Engineer: A phenylalanine on a target helix, met by the antibody's light chain, marks this site. The target is a PTS EIIA type-4 domain-containing protein: MINILVVTHGKMAEGIIHSAKMFTSEADNVEFLCLMEDMGQDELSDLMNEKMKGLSNEEQFLIFCDIIGGTPFKISSKFSFNNDNVSVFYGVNLPILVHAILTRDGKCLSSLTSELVEVSHDSLGLSDI

The starting antibody Fv is: VH: EVQLVESGGGLVQPGRSLRLSCTASGFTFSDYDMSWVRQAPGKGLEWVAEIKKNPDKTHTEYAESVKGRFTISRDDSKSIVYLQMNSLRTEDTALYYCTRAVSEFLTEIPVYVSYMDVWGKGTTVTVSS VL: DIQMTQSPSSVSASVGDRVTITCRASQSVGILLNWYQQKPGKAPKLLIYAASYLQSGVPSRFSGSGSGTDFTLTISSLQPEDFASYFCQQEVLTPLTFGGGTKVEME

Co-folded model of the target and the binder:
Amino acid sequence: MINILVVTHGKMAEGIIHSAKMFTSEADNVEFLCLMEDMGQDELSDLMNEKMKGLSNEEQFLIFCDIIGGTPFKISSKFSFNNDNVSVFYGVNLPILVHAILTRDGKCLSSLTSELVEVSHDSLGLSDI
Amino acid sequence: EVQLVESGGGLVQPGRSLRLSCTASGFTFSDYDMSWVRQAPGKGLEWVAEIKKNPDKTHTEYAESVKGRFTISRDDSKSIVYLQMNSLRTEDTALYYCTRAVSEFLTEIPVYVSYMDVWGKGTTVTVSS
Amino acid sequence: DIQMTQSPSSVSASVGDRVTITCRASQSVGILLNWYQQKPGKAPKLLIYAASYLQSGVPSRFSGSGSGTDFTLTISSLQPEDFASYFCQQEVLTPLTFGGGTKVEME
């Protein structure tokens, strides 16, 4: 099973998960961390360790971040670098998060992340209607 | 004029200590991350340490080769960054540069980037018997 | 740690030549890669950030390209002031790491 952790600047992570729950009753193992203005990198790193505590070889984490190069992304990337069971997806939006929640069952991390990259091309656009 | 001026280098025996200082001028010091980068004679560049700007409470990072021996600190009221170097080894012999790092959200693409835009002239540390 | 491998380690060139320097990362760094120039006896100077964006005041003969693991710095027509060493640097993970450098020398 793939665990989902959403890590963003400010309360975006909490809000996007709240919105995602409007589209699915399945929200087990979907958690968030919000980098607040008064929070340092060490504090965020410690909180991430707590969320990923007890990680086994069979436990996988998909971490969603907001901005590539930002602090949530860089801290999450350290976990991914040190652990093949962790992947980082940046630029999260509601359709991509909902897609991940609904389709993660029965997939490995590499399969799900490849799908998310493909689907992401359809998740943002200017309406022509 | 933006400037970084290092001082405190010298010749010391292995096992001794030195404290490097870097005095900043021409910019709002507390708004920037600061780093130390060293270059052994005839060699390439090696990142040594960084210290984040306020509000990242005492967040520091170190190269593995210096962790536990070197301490970076800053005094924002004096616009100075320090490198305390304990238990010096011959392989610490280098020219030590102070650097200012910029982190910014690019306007061309939605990416936070970081780079060292201002470098001091360096201060030489020689560790030999 | 992310290892950065530059090639060549040195190149001999003449004024007017096209010079290409490559940098390879041991794992993907996206576009989070910078290039620095260091003239003999001087501190490094930022040339390029985010793989391809020129720092203010850098001549347009310099260009950067690449993403992921493979990056290139190109000098389209070498000038006398371009004889220097060039370093790539990833800014994704600490420890931040530099390539070993490429020395561009007069032939």

Numbering is sequential along each chain. HC and LC mark the antibody's heavy and light chains, and unprefixed residues are the target's.

Analyst: Every structure and outcome here comes from computation, not from an assay. Each trial is compared with the incumbent, the best design so far.

Engineer: Does LC L93G, in CDR-L3, outperform the starting design?

Analyst: No, it is predicted to underperform. The leucine rests against S77, K78 and F81 on the target helix. With glycine, the antibody has no reliable placement, plausibly because that nonpolar cover is gone.

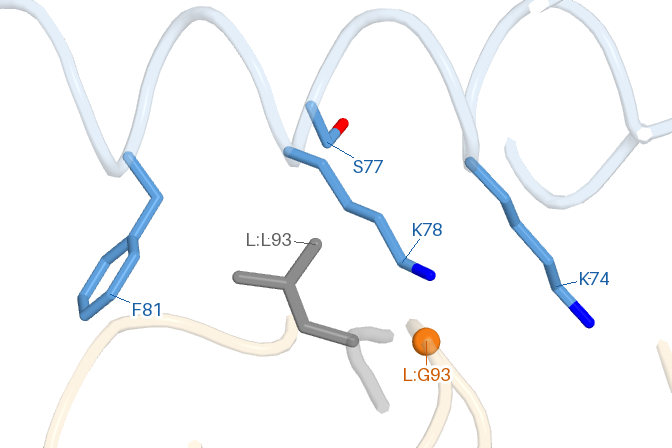
LC L93G, with the old side chain gray, the new orange, and target K74, S77, K78 and F81 blue. Dashes in these pictures mark polar contacts in a single prediction; a bond that most other predictions lack is treated as absent in the text.

Engineer: Does LC V92D, next door, help or hurt?

Analyst: It hurts predicted binding. The valine only grazes K74, yet aspartate leaves the complex uncertain. A charge may be costly beside the target's nonpolar F73, though the contacts don't establish that.

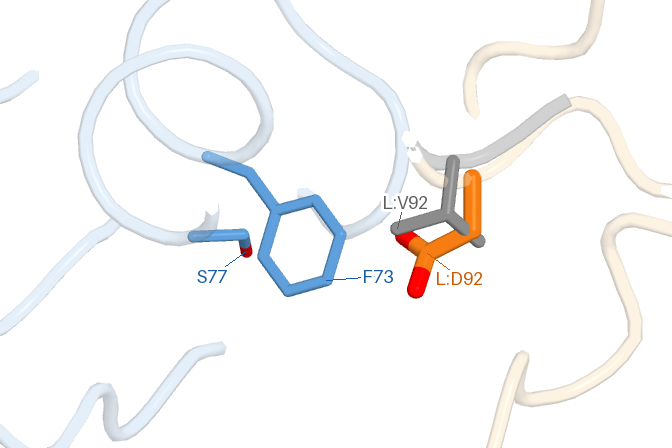
LC V92D with target F73 and S77.

Engineer: What is the expected effect of HC H59Y + HC P110F + LC T94D?

Analyst: Expected to diminish binding. HC H59 in CDR-H2 lies against Q41 and hydrogen-bonds to D42, HC P110 in CDR-H3 brushes I67 and I68, and LC T94 in CDR-L3 hydrogen-bonds to K78. No dependable arrangement emerges after the swaps, and none can be blamed alone.

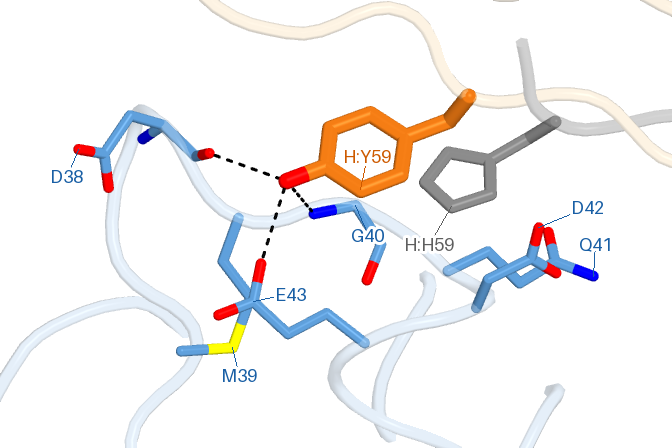
HC H59Y with target residues D38 through E43.

Engineer: Is it correct that HC D56G + HC T107P + HC Y112Q beats the incumbent?

Analyst: No, predicted performance is on par. HC 56 in CDR-H2 loses faint contact with M39, G40 and Q41. In CDR-H3, HC 107 has no stable contact either way, and HC 112 keeps its hold on the target's I68 to G70 loop. Framework HC E61 also comes near the like-charged D42.

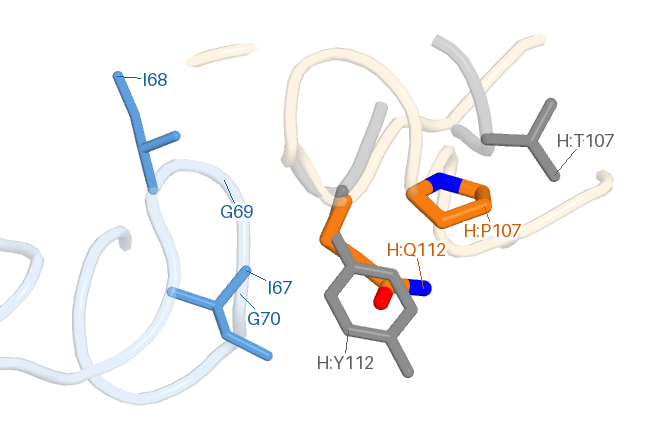
HC Y112Q + HC T107P with target I67, I68, G69 and G70.

Engineer: Does HC Y112Q alone help or hurt?

Analyst: It helps in the prediction and becomes the incumbent. Like tyrosine, glutamine makes a backbone-to-backbone hydrogen bond with I68 and lies over G69 and G70, while HC E61 again approaches D42. These contacts don't explain the gain, though a slimmer side chain may suit the glycine loop. The previous trial's other swaps apparently offset the benefit.

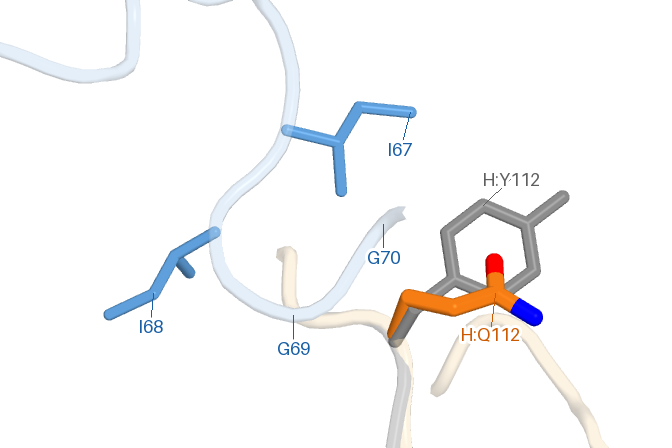
HC Y112Q with target residues I67 through G70.

Engineer: What should I expect from HC V111P, in CDR-H3?

Analyst: Greatly diminished binding is expected. Valine sits against I68, whereas the proline variant finds no convincing fit. Proline restricts the backbone, which may disturb the neighboring hydrogen bond from HC Q112.

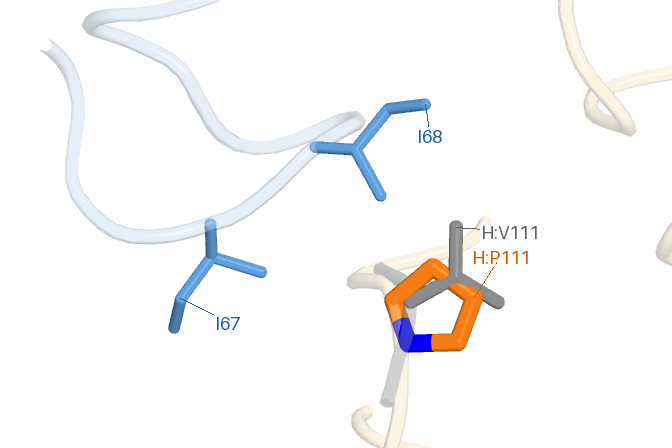
HC V111P with target I67 and I68.

Engineer: Does HC Q112N outperform the incumbent?

Analyst: No, it underperforms in the model. Asparagine keeps the amide but is one carbon shorter, and the placement against I68, G69 and G70 becomes unreliable. Tyrosine and glutamine both reach further, so length may matter.

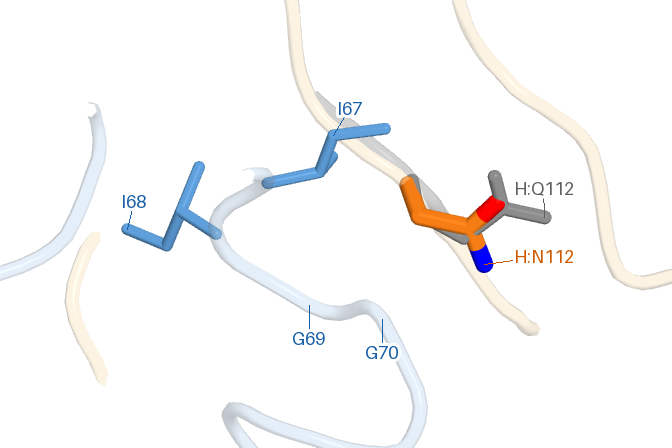
HC Q112N with target residues I67 through G70.

Engineer: Does HC K52T + HC F105L + LC Q27I help or hurt?

Analyst: It helps predicted binding, and all three swaps carry forward. HC 52 in CDR-H2 eases away from Q41, HC 105 in CDR-H3 still meets I67, and LC 27 in CDR-L1 still meets F81. Elsewhere, HC K57 settles against G40 and HC E61 is no longer close to D42. Less repulsion may contribute, but this trial isolates no swap.

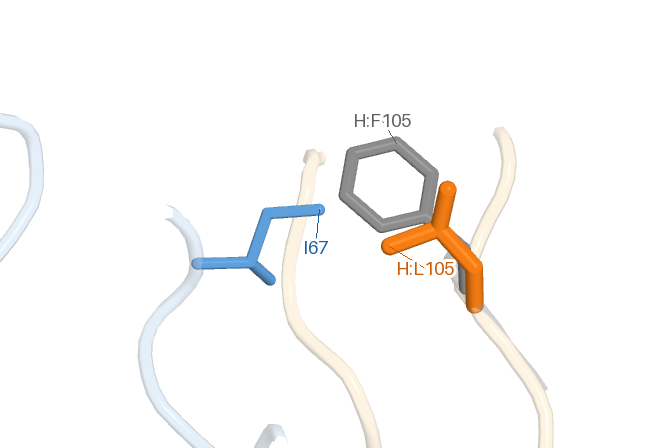
HC F105L with target I67.

Engineer: What is the expected effect of the reversal LC I27Q?

Analyst: Essentially none is expected, so isoleucine stays. Either side chain lies against F81, while HC K57 shifts from G40 to D38. This suggests the previous gain comes from one or both HC swaps.

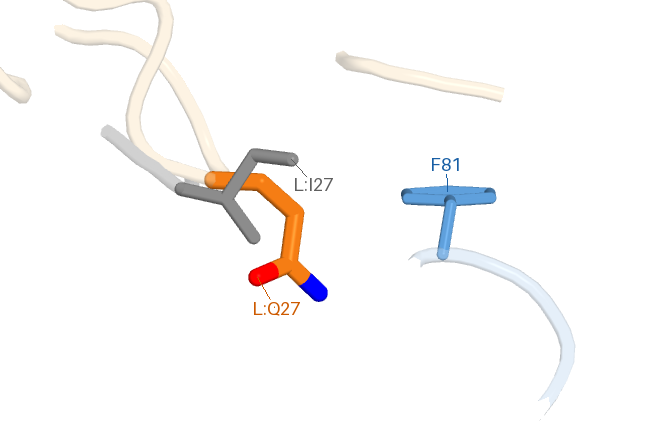
LC I27Q with target F81.

Engineer: Is it correct that LC L32Y, in CDR-L1, beats the incumbent?

Analyst: No, it is predicted to do far worse. Leucine lightly touches I68, G69 and F73, and with tyrosine no trustworthy complex emerges. The space may be too tight for a rigid ring with a hydroxyl.

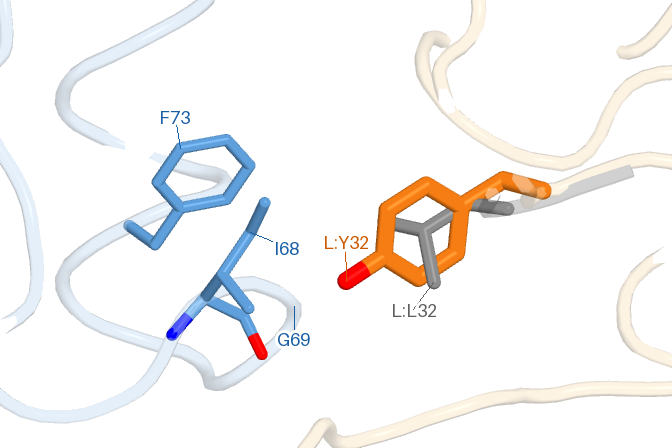
LC L32Y with target I68, G69 and F73.

Engineer: Does LC E91Y, in CDR-L3, help or hurt?

Analyst: Neither, as modelled, so glutamate stays. Its salt bridge and backbone hydrogen bond to K74 give way to a glancing contact, and HC K57 leaves G40. HC S114 gains a hydrogen bond to K74, which may compensate.

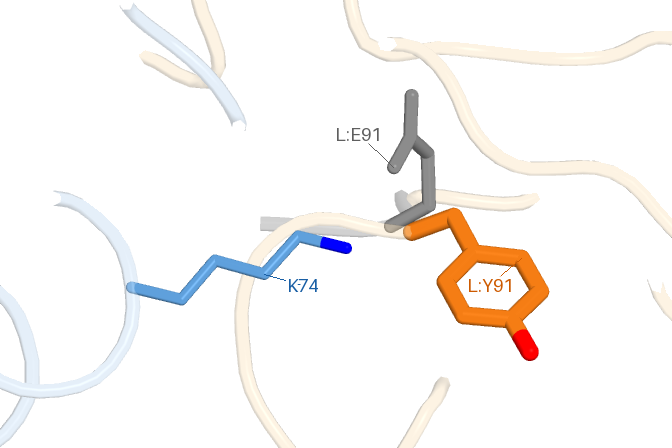
LC E91Y with target K74.

Engineer: What should I expect from HC L105I + HC Q112N + LC E91D?

Analyst: Weaker predicted binding. Each position keeps its partners: I67 for HC 105, I68 through G70 for HC 112, and K74 for LC 91. HC K57 even adds contact with D38 and M39, so the contacts don't account for the loss. HC Q112N is a suspect, since it also hurts alone.

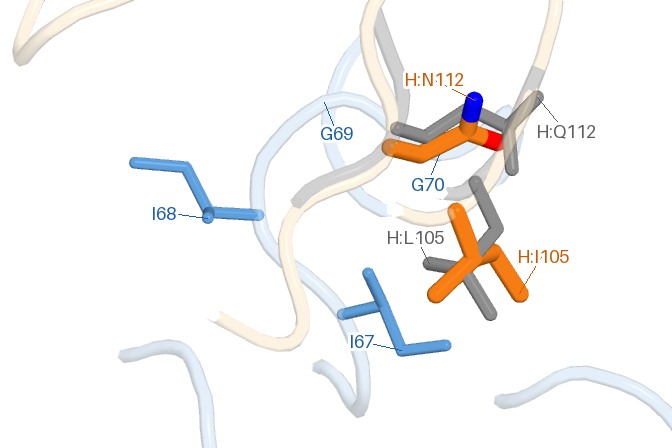
HC Q112N + HC L105I with target residues I67 through G70.

Engineer: Does LC G30I, in CDR-L1, outperform the incumbent?

Analyst: Yes, by a large predicted margin, and it becomes the incumbent. Glycine has no lasting contact, while isoleucine reaches I68, F73 and Y90, and LC V92 now meets F73 too. Covering this hydrophobic patch apparently outweighs the losses: HC K57 gives up G40 and a salt bridge to E43, and HC L105 no longer rests on I67.

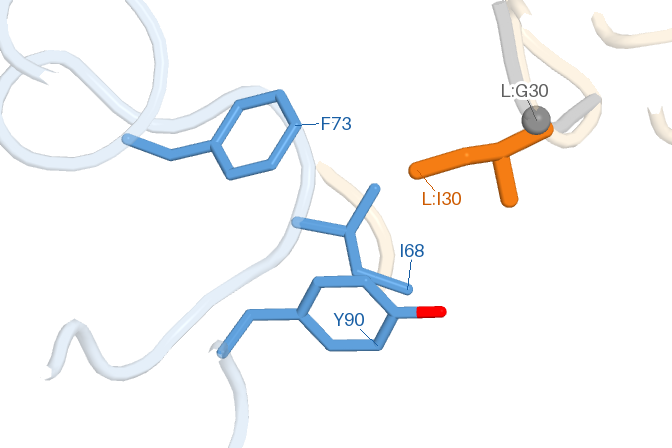
LC G30I with target I68, F73 and Y90.

Engineer: Does HC P110F alone help or hurt?

Analyst: It hurts in the prediction, so proline stays. Proline skims I67, and the larger phenylalanine only skims I67 and I68, although LC L32 gains contact with I68. The contacts give no clear cause, but proline may help shape CDR-H3.

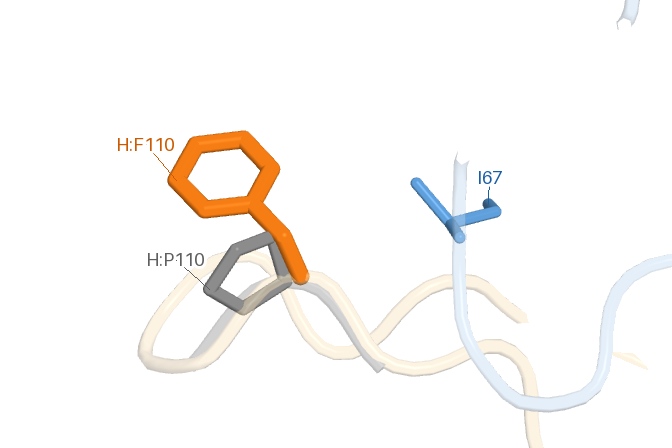
HC P110F with target I67.

Engineer: Which design is best overall?

Analyst: The one carrying HC K52T + HC F105L + HC Y112Q + LC Q27I + LC G30I. Its interface is confidently modelled, and it is predicted to bind far better than the start: VH: EVQLVESGGGLVQPGRSLRLSCTASGFTFSDYDMSWVRQAPGKGLEWVAEITKNPDKTHTEYAESVKGRFTISRDDSKSIVYLQMNSLRTEDTALYYCTRAVSELLTEIPVQVSYMDVWGKGTTVTVSS VL: DIQMTQSPSSVSASVGDRVTITCRASISVIILLNWYQQKPGKAPKLLIYAASYLQSGVPSRFSGSGSGTDFTLTISSLQPEDFASYFCQQEVLTPLTFGGGTKVEME

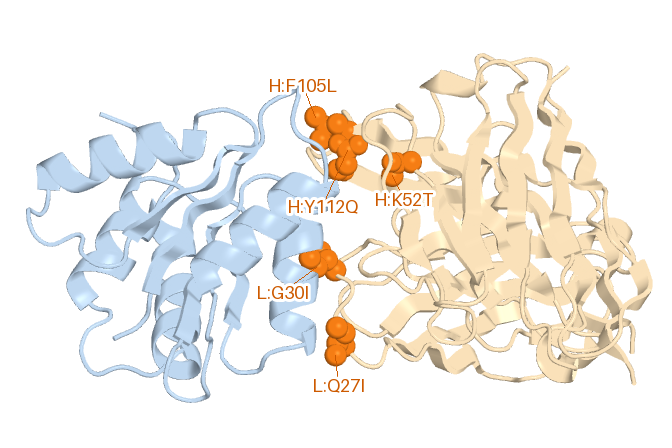
The final complex, with the target pale blue, the binder pale orange, and side chains that differ from the start as orange spheres.

Engineer: What does this target want from a binder?

Analyst: The predictions favor nonpolar cover: isoleucine at LC 30 over I68, F73 and Y90, valine at LC 92 on F73, leucine at LC 93 against S77, K78 and F81, and valine at HC 111 on I68. HC 112 pairs its backbone with I68, with glutamine preferred over tyrosine or asparagine.

Polar partners complete the modelled interface: HC K57 with the D38 backbone, HC H59 with D42, HC E61 and LC T94 with K78, and LC E91 with K74. LC 91 also tolerates tyrosine, and LC 27 accepts glutamine or isoleucine against F81.

The predictions disfavor glycine at LC 93, aspartate at LC 92, proline at HC 111, and the aromatic rings tried at LC 32 and HC 110, where light contact need not mean spare room.